Comparing minibinder variants against a Pcc1-like subunit

The target is the KEOPS complex Pcc1-like subunit from the TACK group.

Target sequence: MGDLKSKCSATIKLEFSSSRYAKIFFDALKPETESPATPRSNVRISQIDSLLILSFEASDTTALRASLNSYLSWLHLLNDIQSLLDASNQKNTAIKD

Starting minibinder sequence: PEVTAELTDESVKMVVRARSKGNPVIVAFRFDKKTGAFTINVSAKTERDARRGGVFARFFIAEMASANPEEIEIIVESAQEIGEEFEAALN

A model of the two together, with the target as the first chain:
Amino acid sequence: MGDLKSKCSATIKLEFSSSRYAKIFFDALKPETESPATPRSNVRISQIDSLLILSFEASDTTALRASLNSYLSWLHLLNDIQSLLDASNQKNTAIKD
Amino acid sequence: PEVTAELTDESVKMVVRARSKGNPVIVAFRFDKKTGAFTINVSAKTERDARRGGVFARFFIAEMASANPEEIEIIVESAQEIGEEFEAALN
């Protein structure tokens, strides 16, 4: 079994409007970074207040692209759902009788 | 997708039965409001879809853990629309 020999890296930084939103996304994604995905890549996630940081390392550009695509697609889904819930909350409080 | 959601005094349960290119993807979770305990079950034919289900379920649990009772009701009332977003992301 060989260790990951990192040759490529990328960083995604996401600023949320609050630390609450950052924590919600962090909690959803953190376990994925801890699960074995592929021996060719590693992903780390951290949160500082309202900032979420994803750090990617990979042995080659194909593995890097694959892990980036996965996390970006997950972020897109979560953002769409969060937007739906935010709209529903605003509607509910604004439409009170 | 077929979505069921149940809110009681003690718990929230949600089951999303979606399809990813014809294959079933089932995400079920339960949040115990009294203890804060969670259970998550994901069934999918591919690891990719199973991971998407896990991210989806953990997102909702994080939402509920920080939500007040009115926000929890909105999440439950929005369950069908939320399931539709999840299924769209699978395809």

Nothing here is measured in a laboratory: both the structures and the binding effects are computed predictions.

The binder change R58->E is predicted to weaken binding. In the starting design, R58 on the first interface helix forms a salt bridge with target E32, hydrogen bonds to the backbone of target A28 and rests against P31. With glutamate, the binder adopts another pose, in which E58 meets target R65 and N69. A negative charge beside E32 probably disfavors the original arrangement. The starting design remains the incumbent, the best design so far.

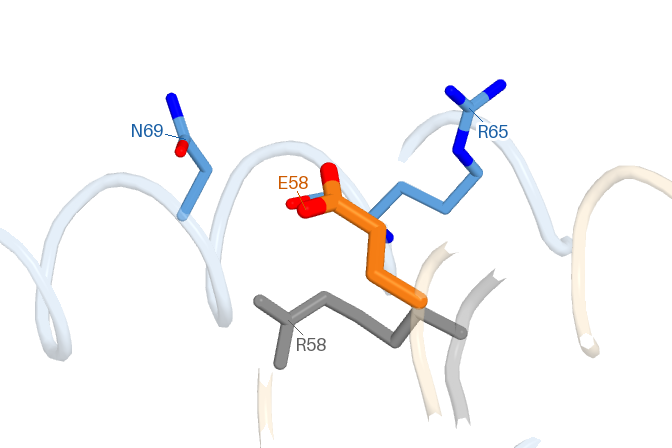
R58->E near target R65 and N69, with the old binder laid onto the new pose, the old side chain gray, the new one orange and target residues blue. Here and below, any dashes link polar atoms that lie close in one sampled model; the text follows the consensus of the predictions, so the two can differ.

The mutant F59->L, on the same helix, is predicted to bind much worse. The binder's phenylalanine spans a largely hydrophobic patch made of target I24, F25, L78, I81 and Q82, whereas leucine reaches only L78 and I81. Binder E63 also loses its salt bridge to target R20. New hydrogen bonds from binder S66 and S78 to target R20 and S88 apparently fail to compensate in this design.

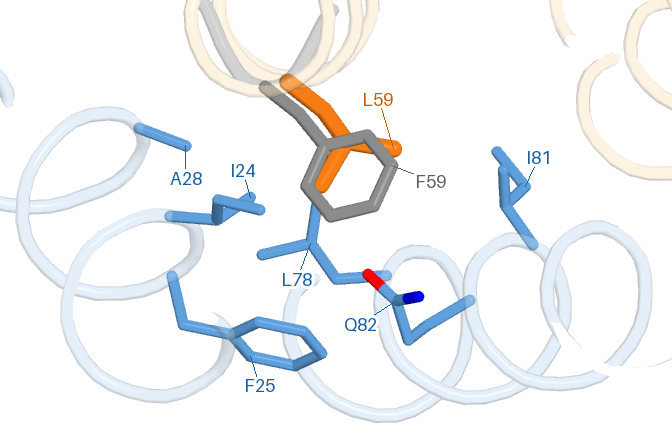
F59->L among target I24, F25, A28, L78, I81 and Q82.

For A62->M, the predicted effect is strongly negative. Binder A62, also on the first helix, sits against target I24, and with methionine the binder cannot be placed reliably. An alanine at an interface often marks a close approach between helices, so the longer side chain may lack room.

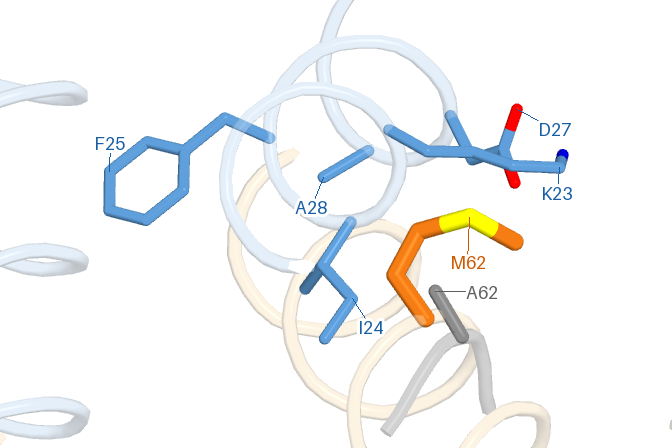
A62->M laid onto the earlier pose, near target K23, I24, F25, D27 and A28.

On the binder's second interface helix, E71->K is expected to reduce affinity sharply. E71 only grazes target R20 and N89, yet the mutant has no dependable docking arrangement. Charges act beyond direct contact, and the reversal plausibly turns attraction to R20 into repulsion.

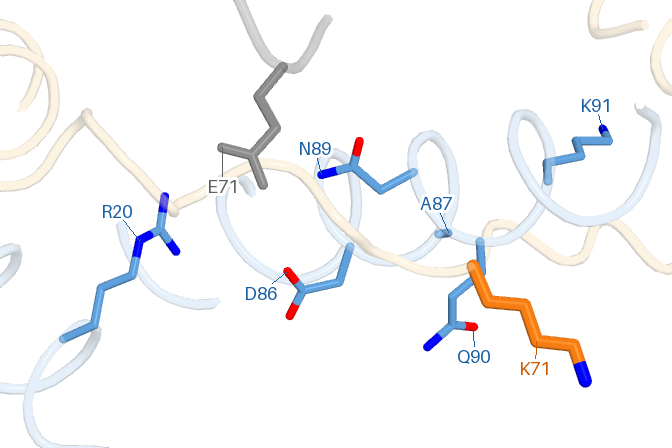
E71->K laid onto the earlier pose, with nearby target residues including R20, D86 and N89.

Back on the first helix, F60->I is predicted to strengthen binding greatly. Binder F60 leans on target I81, which the isoleucine merely brushes, so local contact does not explain the gain. Elsewhere, binder R52 acquires a hydrogen bond to target S73, and binder E81 settles against target L84. The smaller side chain may let the helices seat more favorably. This mutant becomes the incumbent, and I60 is carried forward.

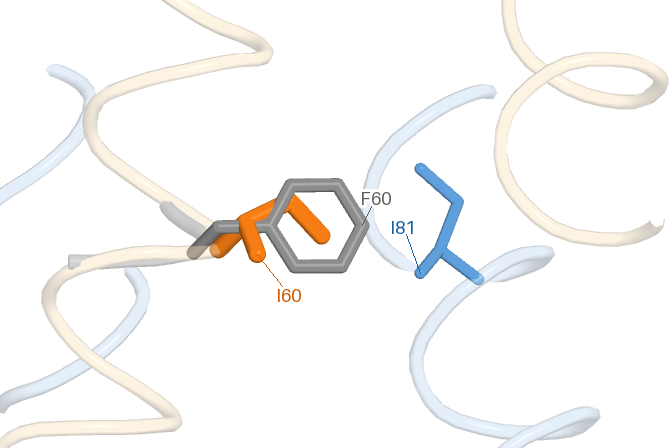
F60->I beside target I81.

The change A89->M leaves predicted binding about the same. Either side chain reaches from the binder's second helix to target L77, so the added length finds no new partner. The hydrogen bond between binder R52 and target S73 disappears without an evident net cost. The incumbent keeps its alanine.

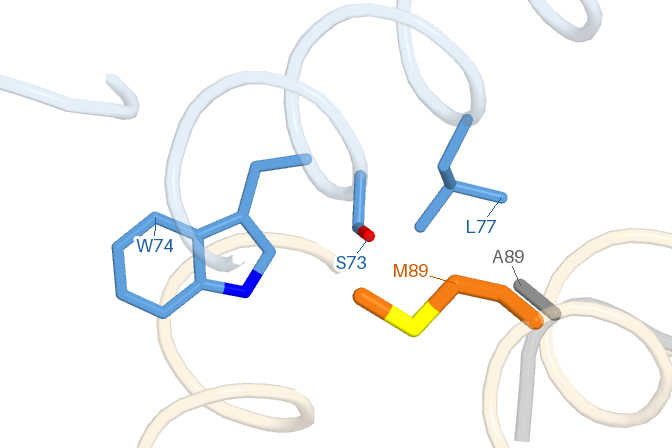
A89->M near target S73, W74 and L77.

With E81->D, the binder is predicted to bind far worse. E81 on its second helix lies against target L84, while the aspartate mutant yields no trustworthy pose. Both residues are acidic, which points to length or backbone preference: aspartate offers less hydrocarbon to a neighboring leucine and is a poorer helix former.

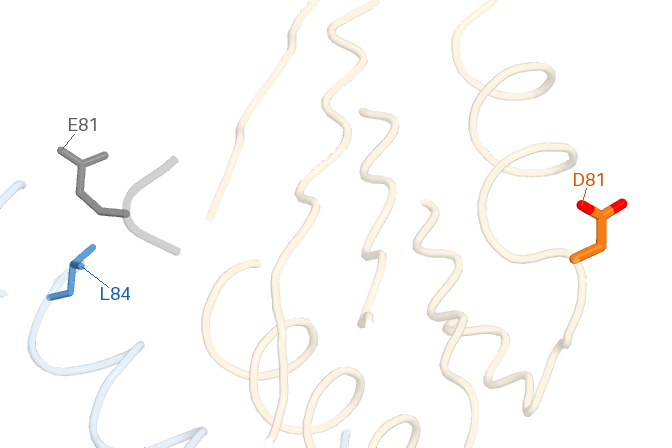
E81->D laid onto the earlier pose, beside target L84.

The mutant A62->P is expected to lose much of the incumbent's affinity. The alanine's contact with target I24 gives way to a different pose, with the proline against target R65. Proline lacks the backbone amide hydrogen that a helix relies on, and it probably distorts this stretch of the binder.

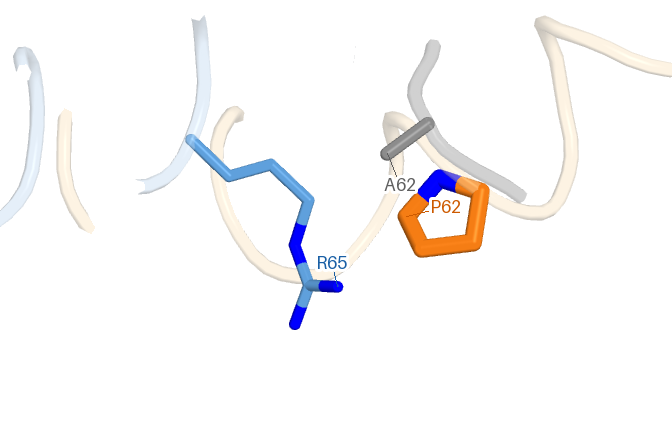
A62->P near target R65, with the old binder laid onto the new pose.

At the same position, A62->E has a strongly negative predicted effect. The pose shifts again, and the residue leaves target I24 to form a salt bridge with target R65. An attractive new contact means little if the original fit is given up. Taken with methionine and proline, this suggests that binder position 62 needs a small residue comfortable in a helix.

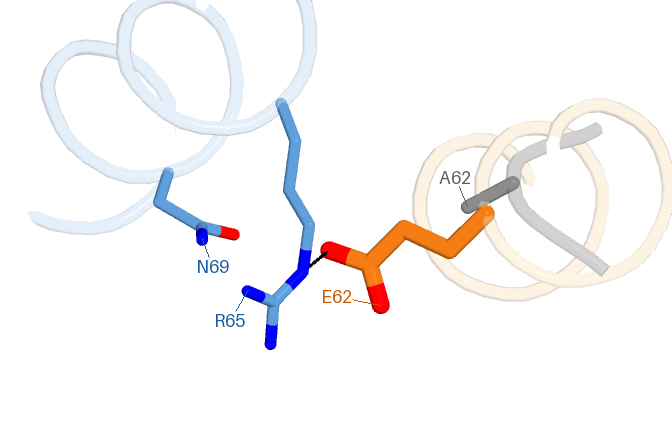
A62->E near target R65 and N69, with the old binder laid onto the new pose.

Made on the incumbent that carries I60, F59->L is predicted to bind about equally well. Leucine retains target A28 and L78 and adds L77, but gives up I24, F25, I81 and Q82. Binder S66 gains a backbone hydrogen bond to target R20, as it did in the earlier leucine mutant, so that bond alone cannot explain the different outcome. The cost of this change appears to depend on the neighbor at binder position 60. With no advantage to leucine, F59 stays.

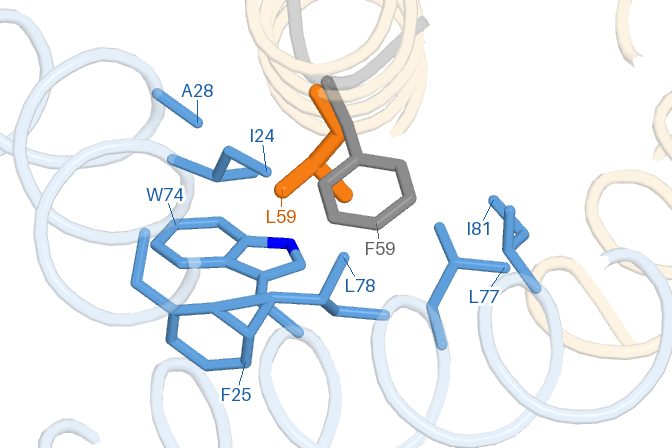
F59->L among target I24, F25, A28, W74, L77, L78 and I81.

The change V55->L is predicted to weaken binding substantially. Valine on the binder's first helix nestles among target L29, E32, W74 and L78, and leucine keeps only W74. Binder F59 also loses touch with target Q82. The larger residue seems to fit this recess poorly, showing that more hydrophobic surface need not mean more packing.

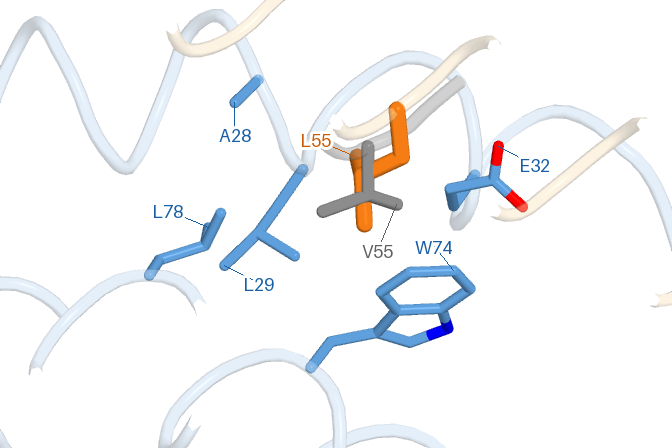
V55->L among target A28, L29, E32, W74 and L78.

For S78->N on the binder's second helix, a large drop in affinity is expected. The serine makes only glancing contact with target L84, L85 and S88, and with asparagine the binder's placement becomes uncertain. The gap here may be too narrow, or too nonpolar, for a bulkier amide.

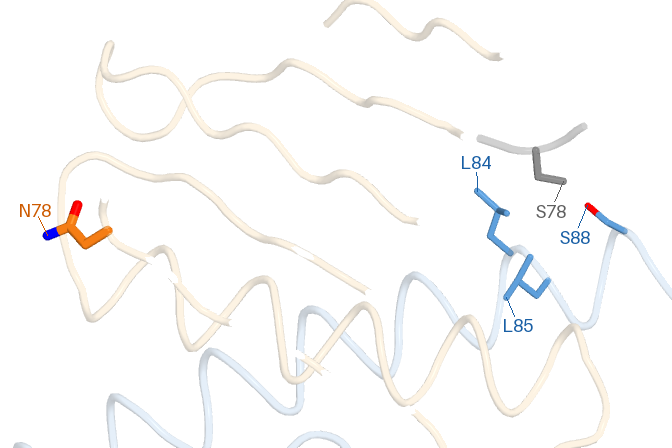
S78->N laid onto the earlier pose, near target L84, L85 and S88.

The mutant F59->I is predicted to bind much worse. In place of the ring's broad coverage, isoleucine touches just target L77 and L78. Losses spread along the helix: binder R51 no longer rests on target E32, binder R52 loses its bond to target S73, and binder V55 parts from target L78. Since the equally sized leucine is tolerated in this incumbent, isoleucine's branching next to the backbone is a likely cause.

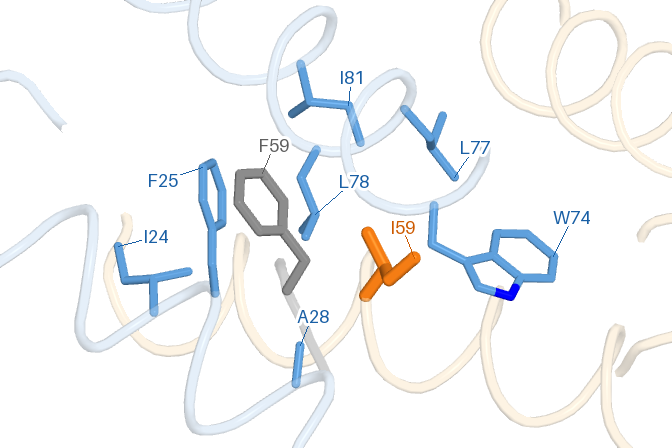
F59->I among target I24, F25, A28, W74, L77, L78 and I81.

One turn along that helix, E63->L is expected to enhance affinity. Binder E63 lies against target I24 and L85 and hydrogen bonds to Q82. Leucine retains only I24, while binder S66 gains a backbone hydrogen bond to target R20. Contacts from binder F59 to target Q82 and from binder I74 to target N92 also lapse, so the gain is not obvious from contacts alone. Perhaps leucine avoids the cost of stripping water from a charge beside nonpolar residues. This mutant becomes the incumbent, carrying both I60 and L63.

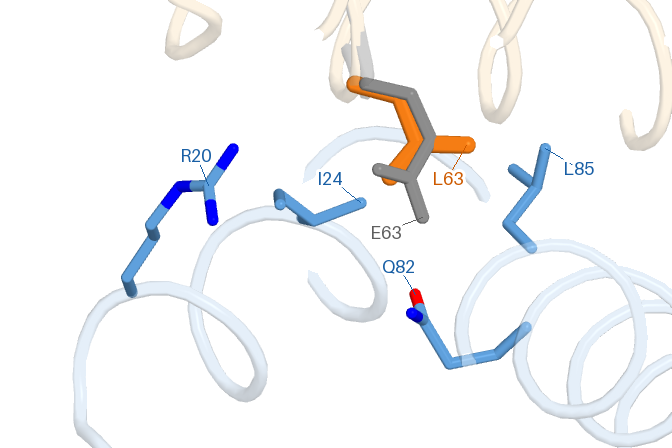
E63->L near target R20, I24, Q82 and L85.

In this new background, V55->L has a markedly negative predicted effect. Leucine keeps the valine's contacts with target E32 and W74 but loses L78. Nearby, binder R51 loses its packing against target E32 and A37 and its hydrogen bond to the backbone of S35 in the target's loop. Although binder L63 now reaches target L85, both backgrounds suggest that the compact valine fits better.

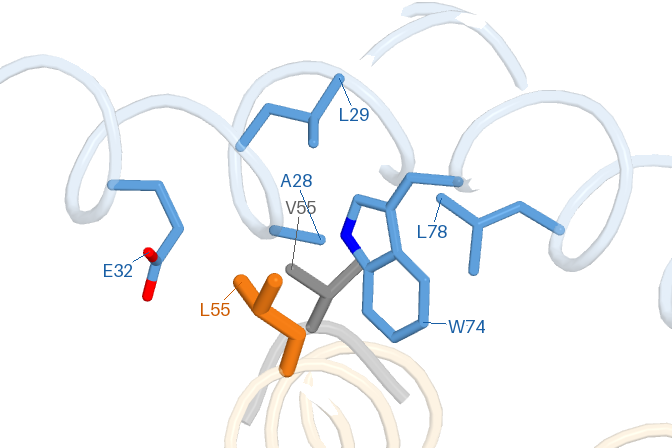
V55->L with target A28, L29, E32, W74 and L78.

The change E73->A is predicted to make essentially no difference to binding. Neither residue at this position on the binder's second helix holds a consistent contact with the target, so there is probably little to gain or lose. The incumbent is retained.

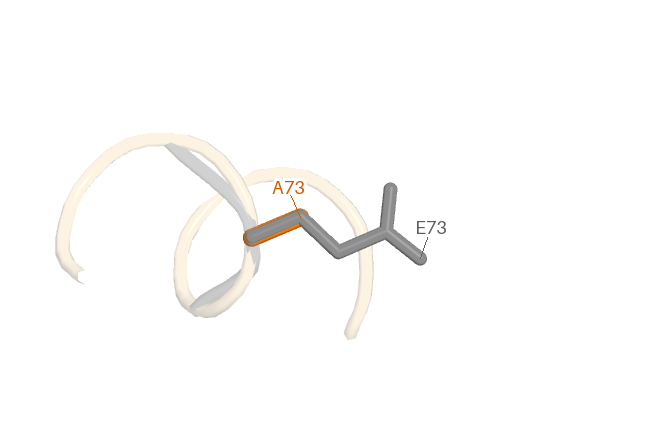
E73->A, with no target residue close enough to be drawn.

The mutant R58->I is predicted to bind far worse. The incumbent's arginine pairs with target E32, hydrogen bonds to the backbone of A28 and lies along P31. Isoleucine's side chain can make neither polar interaction, and no reliable pose emerges. Together with the glutamate result, this suggests that the position needs arginine's reach and positive charge.

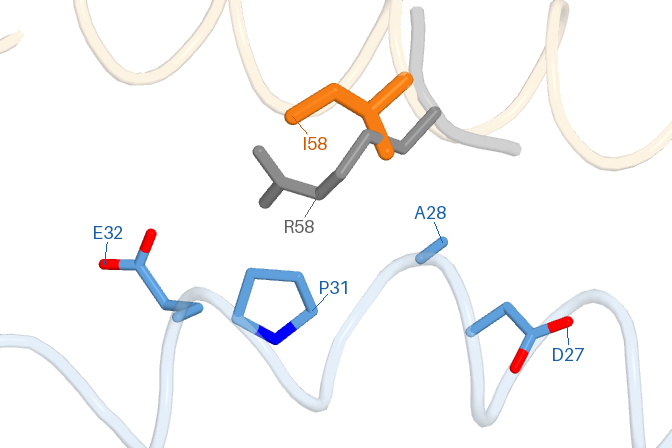
R58->I laid onto the earlier pose, near target D27, A28, P31 and E32.

The best design overall is F60->I/E63->L. It is predicted to bind far better than the starting design, and its interface is modelled with confidence.

Final sequence: PEVTAELTDESVKMVVRARSKGNPVIVAFRFDKKTGAFTINVSAKTERDARRGGVFARFIIALMASANPEEIEIIVESAQEIGEEFEAALN

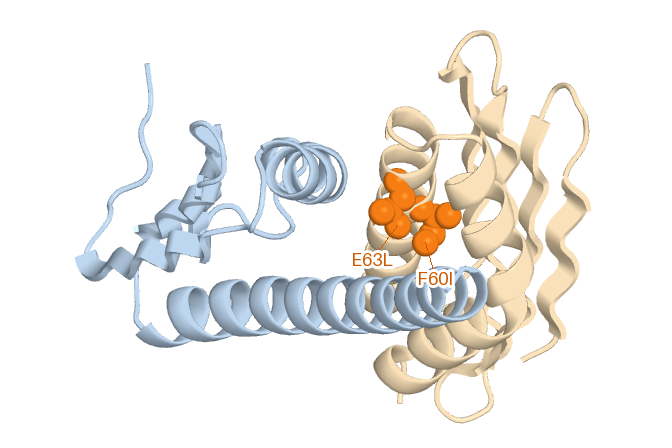
The whole final complex, with the target pale blue, the binder pale orange and the side chains that differ from the start as orange spheres.

The predictions favor a binder whose first helix covers the target's hydrophobic face with closely fitted side chains. That means a compact V55 against target W74 and L78, an aromatic F59 across target I24, F25, A28, L78 and I81, and a small A62 and nonpolar L63 against target I24. Isoleucine is preferred to phenylalanine at binder position 60, and leucine at 59 is tolerated only in the background that has it.

Around this core, the favored design supplies complementary polar groups. Binder R51 and R58 form salt bridges with target E32, binder R52 hydrogen bonds to target S73, and binder S66 and E71 engage target R20. Near target L84, the second helix does best with a small S78 and the full length of E81. The predictions argue against extra bulk at binder positions 55, 62 and 78, isoleucine at 59, proline at 62, loss of the positive charge at 58 and reversal of the negative charge at 71.